Q: What chemical problem does this site on the Caudovirales tail fiber assembly protein from Serratia pose?

A: It is built mostly from loops, where nonpolar side chains lie among polar ones and exposed backbone. A binder has to cover the greasy parts without burying polar groups that lack hydrogen-bond partners. All structures and binding outcomes here come from computation rather than measurement.

Q: The target sequence is: MQHIKNLKRYTPEELFLGENVIYLQDDNGIDWYAAQKLFSPDTVKLAYDESGIICAINSDVSMLWPIGLSVIELNPTKLPKRCLANGEWVFDGKKVSQRIYSAEERMASAEARKNELLASAGKAVAPLQDAVDLDMATEAEKALLADWKKYRVTVNRLDMSAPEINWPVVPGL

The starting minibinder is: MTLKEYFMKLAKDRGLGVWVAPKPGKMFFSLPDGYMMIYDPKEKVIALKDPNGEVVWSLTEEELNQ

Explain what L16→F/F28→A does to the binder's predicted binding.

A: Binder L16, in a loop, makes a backbone hydrogen bond to target N20, and F28, on strand 2, rests against target M63. The pair greatly impairs predicted binding. The variant has no reliable placement, and either the added bulk or the lost ring could be responsible.

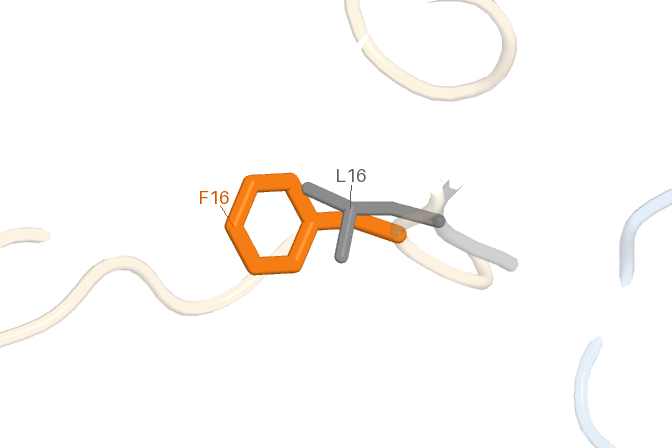
L16→F, with no target residue near enough to draw; close-ups show old side chains in gray, new ones in orange and target residues in blue. Here and below, any dashes link polar atoms that lie close in one sampled model; the discussion ignores those that don't recur across predictions.

Q: For F28→M, which way does binding move, if at all?

A: This replaces the ring that meets target M63. The predicted direction is downward, again without a dependable pose. Methionine is nonpolar too, so the position may need the broad, rigid face of a ring.

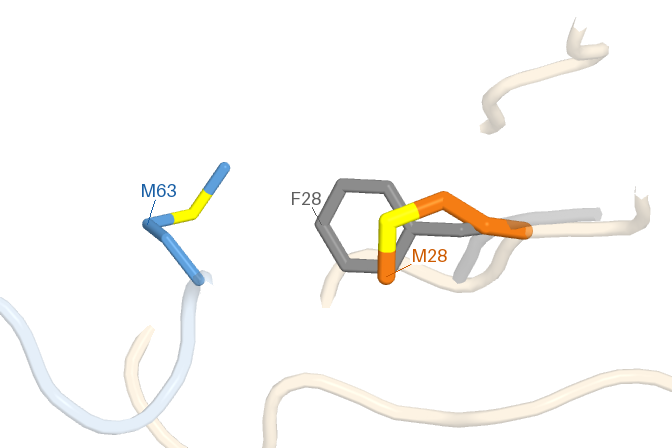
F28→M beside target M63.

Q: What happens if we go with V20→T/F28→V?

A: Binder V20, on strand 1, nestles against target L17 and V21, while F28 meets target M63. Predicted binding gets much weaker, and the pose is uncertain. Threonine brings a hydroxyl to a greasy contact and valine shortens the reach at 28; both could contribute.

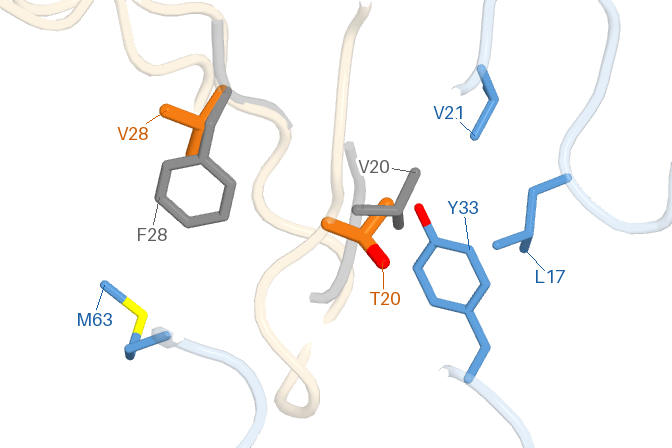
V20→T/F28→V laid onto the earlier pose, with target L17, V21, Y33 and M63.

Q: Explain the effect of M8→T.

A: Binder M8, in helix 1, only grazes target E19 and N20. The substitution impairs modelled binding and leaves no trustworthy pose. Such faint contacts hardly explain that, though threonine may suit the helix less well.

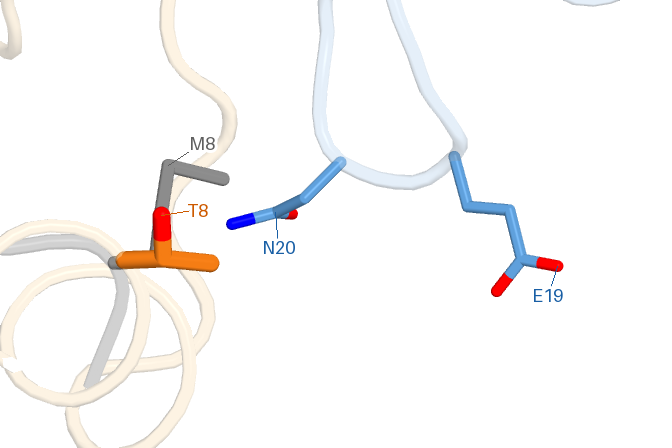
M8→T near target E19 and N20.

Q: In which direction, if any, does W19→F take binding?

A: Binder W19, on strand 1, lies against target W65. Upward: predicted binding improves, and this becomes the working design. The pose shifts, with F19 meeting target I22, L24, W65 and I67. Binder F28, S30 and M36 also reach target W65, while binder P22 leaves target Y33. The smaller ring probably fits this nonpolar patch better, letting its neighbours close around the target's tryptophan.

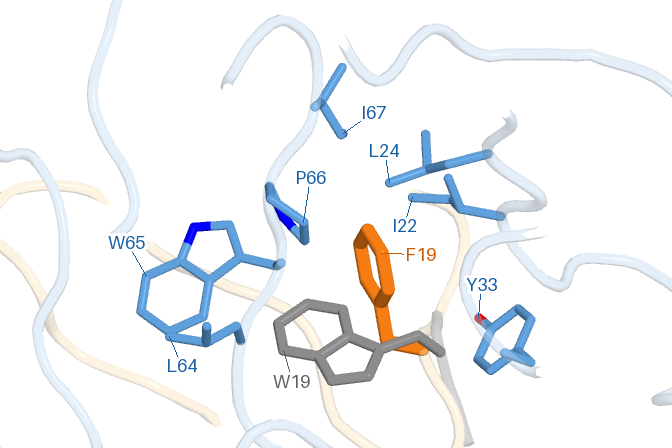
W19→F, with the old binder laid onto the new pose, among target I22, L24, Y33, L64, W65, P66 and I67.

Q: And if we go with S30→P?

A: Binder S30, on strand 2, now touches target W65. Predicted binding improves, so P30 joins F19 in the working design. Proline keeps the same partner, and its nonpolar ring plausibly suits the tryptophan better than a hydroxyl does.

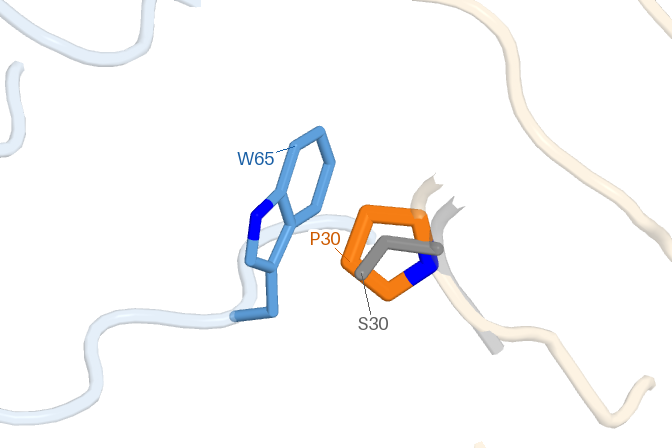
S30→P against target W65.

Q: Explain what R14→E does.

A: Binder R14, in helix 1, brushes target K123, W148 and P171, outside the main site. The substitution leaves predicted binding about the same and is not kept. The pose shifts and E14 finds no consistent partner. Tolerating a charge reversal suggests that the arginine's contacts matter little.

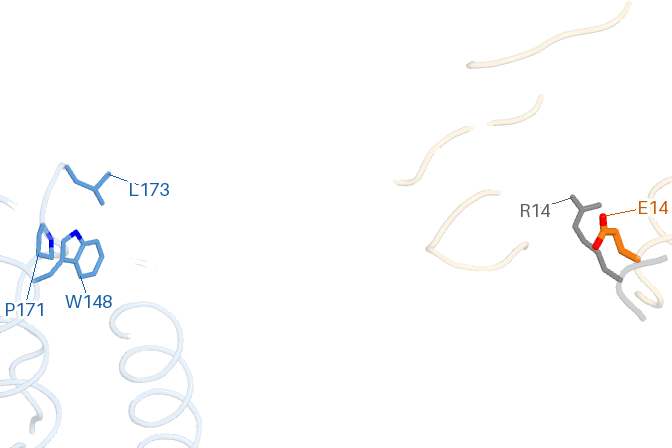
R14→E near target W148, P171 and L173.

Q: For G17→F, what is the direction of any change?

A: Binder G17, in the loop before strand 1, lightly touches target N20 and I22. Predicted binding deteriorates sharply, even though F17 presses against target N20, V21 and I22. The flanking binder residues, L16 and V18, hydrogen-bond to the target through their backbones, and glycine may provide the room or the bend that this requires.

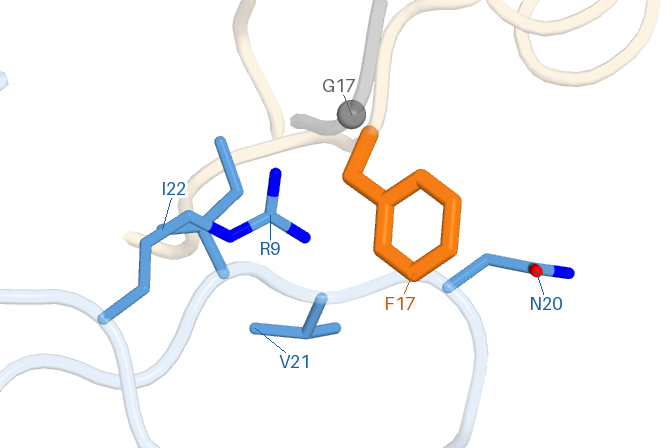
G17→F with target R9, N20, V21 and I22.

Q: What happens with D33→T/W57→I?

A: Binder D33, in a loop, lies against target R113 and L117 and forms a salt bridge with the arginine. Binder W57, on strand 5, touches target L173. Predicted binding gets weaker, and neither replacement holds a contact. The lost charge or the lost ring might be the cause, but their effects cannot be separated.

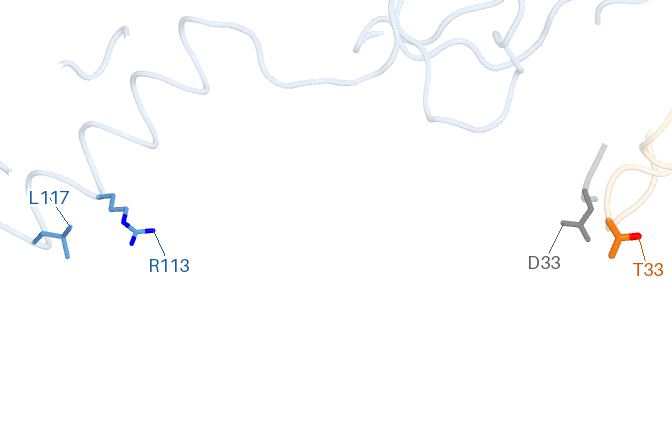
D33→T near target R113 and L117.

Q: Explain how R14→V/M37→Y affects binding.

A: Binder R14 skims target K123, W148 and P171, and M37, on strand 3, rests on target G172. Together the substitutions impair computed binding. Neither new residue stays in touch with the target. Valine may strain the helix, or tyrosine may fit poorly on the strand.

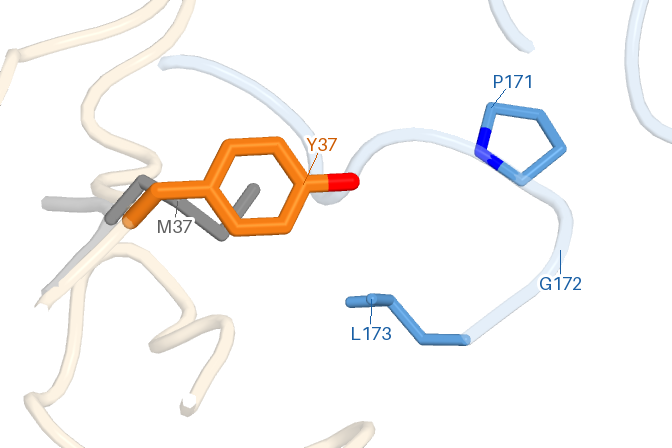
M37→Y near target P171, G172 and L173.

Q: Which way, if any, does D13→Y/V20→I move binding?

A: Binder D13, in helix 1, touches target P127, and V20 sits against target L17 and V21. The prediction is steeply downward. Y13 has no lasting contact, while I20 keeps both of valine's partners. An extra carbon could crowd that spot, but the tyrosine could equally be responsible.

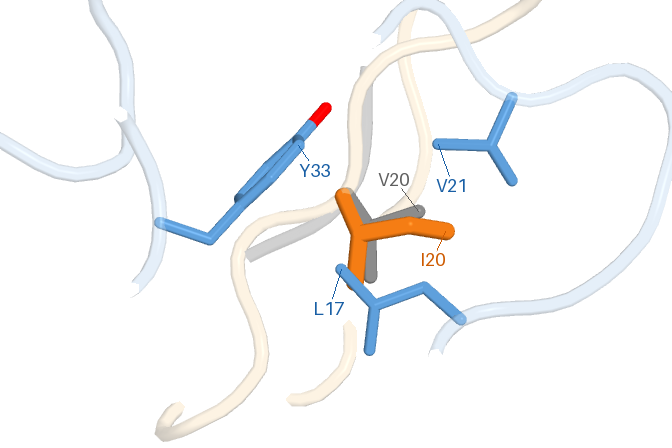
V20→I with target L17, V21 and Y33.

Q: What happens if we choose P32→K?

A: Binder P32, on strand 2, lies against target E116 and L117. Nothing much happens: predicted binding is roughly unchanged, and the working design retains proline. K32 has no regular partner, and binder F28 loses touch with target S62 and L64, so these contacts appear dispensable.

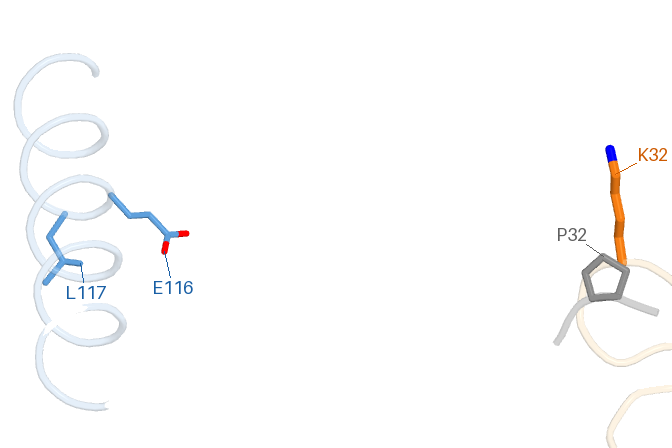
P32→K near target E116 and L117.

Q: Explain what R14→N/P24→S does.

A: Binder R14 has only its glancing contacts with target K123, W148 and P171, and P24, in a loop, has no consistent ones. The pair enhances predicted binding, and both enter the working design alongside F19 and P30. The pose shifts, yet neither new residue settles against the target. Contacts do not explain the gain, and neither substitution can be credited alone.

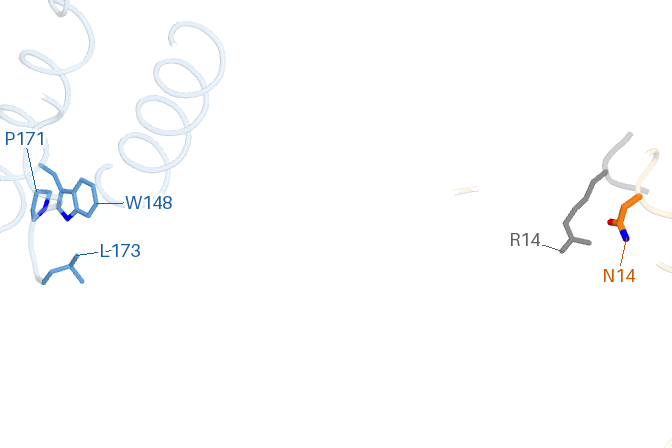
R14→N near target W148, P171 and L173.

Q: For K12→Y, indicate the direction of any change.

A: Binder K12, in helix 1, just reaches target N20. Downward: modelled binding deteriorates. The pose shifts and tyrosine touches N20 just as lightly, so the contacts offer no clear reason.

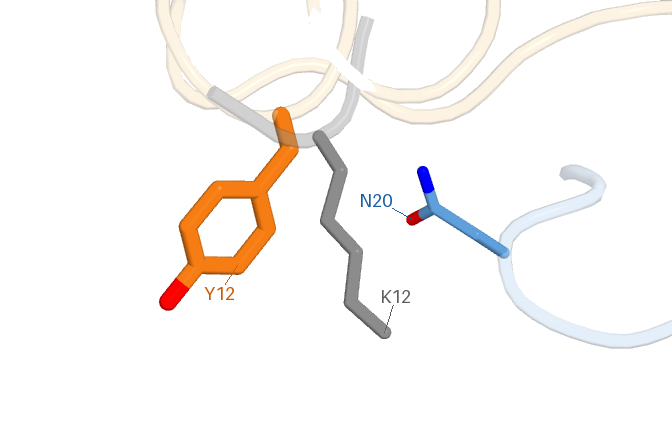
K12→Y near target N20.

Q: What happens with F28→V on its own?

A: In the working design, binder F28 spans target S62, M63 and W65. Predicted binding gets far weaker. Valine keeps only W65, and binder A21 also loses target S62. A short, branched side chain apparently cannot cover this loop as the ring does.

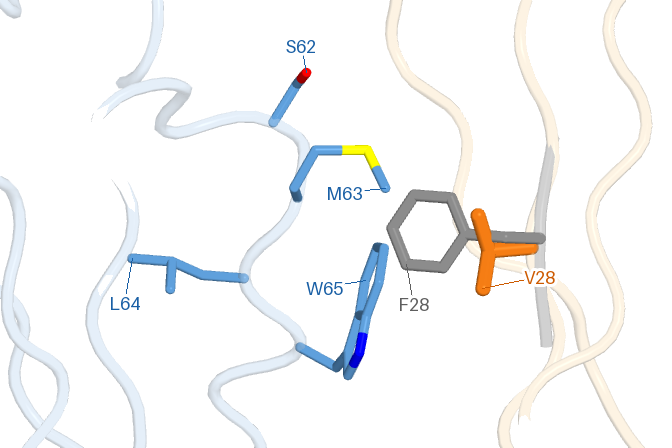
F28→V with target S62, M63, L64 and W65.

Q: Explain the effect of A21→R.

A: Binder A21, on strand 1, sits against target S62. The substitution impairs predicted binding. Arginine forms a salt bridge with target D60, hydrogen-bonds to S62 and lies along S62 and M63. However, binder L16 loses its backbone bond to target N20, and binder F28 loses target S62. Accommodating the long side chain may cost more than its new bonds return.

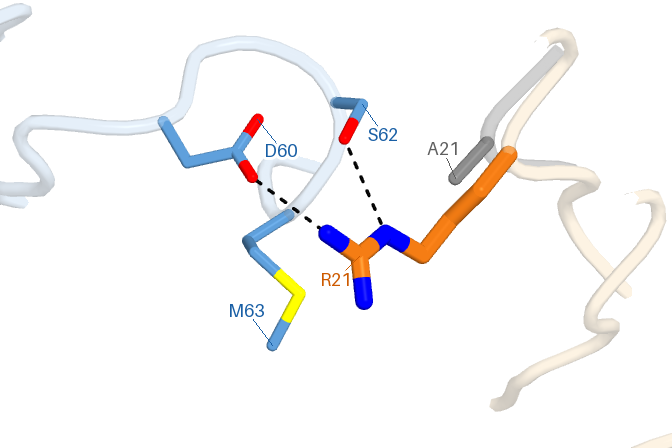
A21→R with target D60, S62 and M63.

Q: Does P30→I move binding in either direction?

A: Binder P30 rests on target W65. There is no real change in predicted binding, and proline stays. Isoleucine also meets W65, although binder A21 and F28 slip off target S62. Given the earlier gain over serine, nonpolar contact probably matters more here than proline's particular shape.

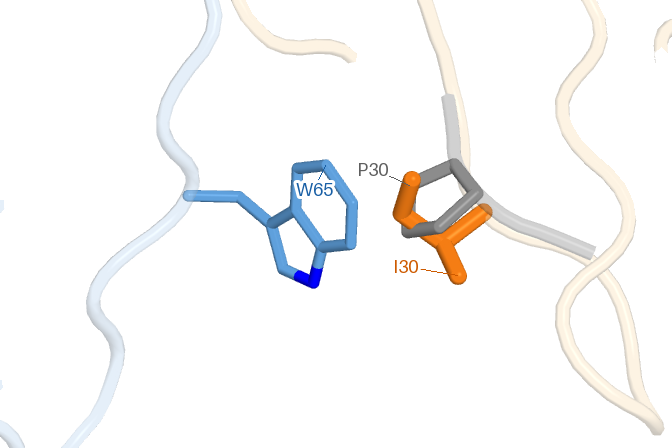
P30→I against target W65.

Q: What happens if we go with V20→S?

A: Binder V20 lies against target L17 and V21. Predicted binding gets weaker. Serine touches target Y33 instead, and binder P22 picks up target L17. A small polar side chain seems a poor replacement for valine against two greasy neighbours.

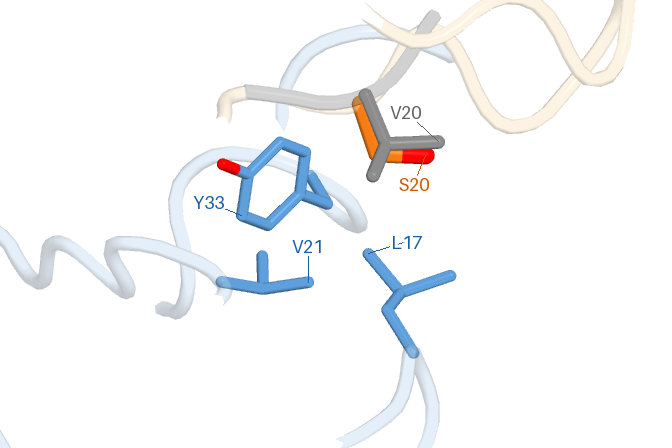
V20→S with target L17, V21 and Y33.

Q: Explain what F28→R does.

A: It replaces the binder ring covering target S62, M63 and W65, and it severely impairs predicted binding. Arginine hydrogen-bonds to the backbone of target S62 and L64 and touches M63, but gives up W65. Binder F19 gains target L24 and P66, binder P22 gains target Q36, and binder A21 loses target S62. These additions apparently cannot make up for the aromatic face, consistent with the other replacements at 28.

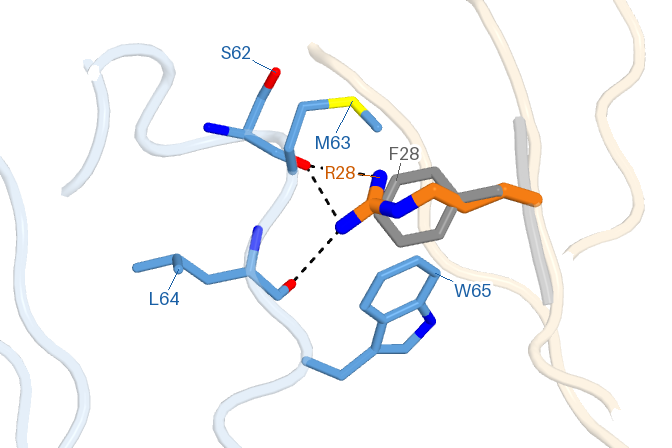
F28→R with target S62, M63, L64 and W65.

Q: Which design comes out best overall?

A: The one carrying R14→N/W19→F/P24→S/S30→P. Its predicted binding is far better than that of the start, and its interface is modelled with confidence.

Its sequence is: MTLKEYFMKLAKDNGLGVFVAPKSGKMFFPLPDGYMMIYDPKEKVIALKDPNGEVVWSLTEEELNQ

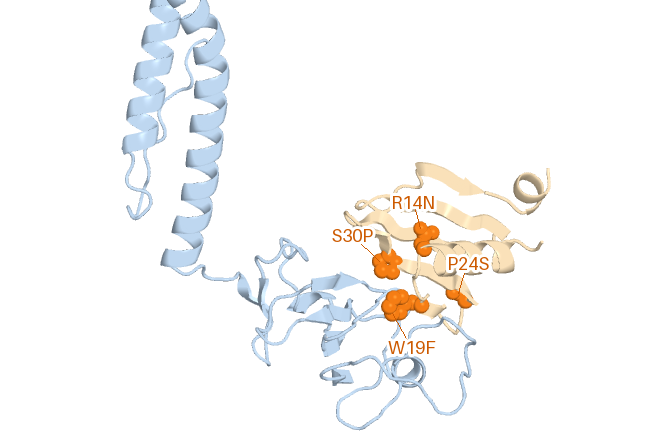
The final complex, with the target pale blue, the binder pale orange and side chains that differ from the start as orange spheres.

Q: What does this target want from a binder?

A: The predictions favor backbone pairing next to a nonpolar cluster. Binder L16 and V18 hydrogen-bond through their backbones to target N20, and V18 also to target I22, with glycine preferred over phenylalanine between them. Binder F19, F28, P30 and M36 gather around target W65. Position 19 does better with phenylalanine than tryptophan, also covering target I22 and I67. Position 28 favors its aromatic ring, which extends to target S62 and M63, over every replacement tried, while 30 accepts proline or isoleucine.

Along strand 1, the predictions favor valine at binder position 20 against target L17 and V21, and a small alanine at 21 against target S62, with binder P22 resting on target Y33. They argue against bulk at 17 or 21, a small polar residue at 20, and trading the ring at 28 for a shorter, more flexible or charged side chain, even one that adds hydrogen bonds.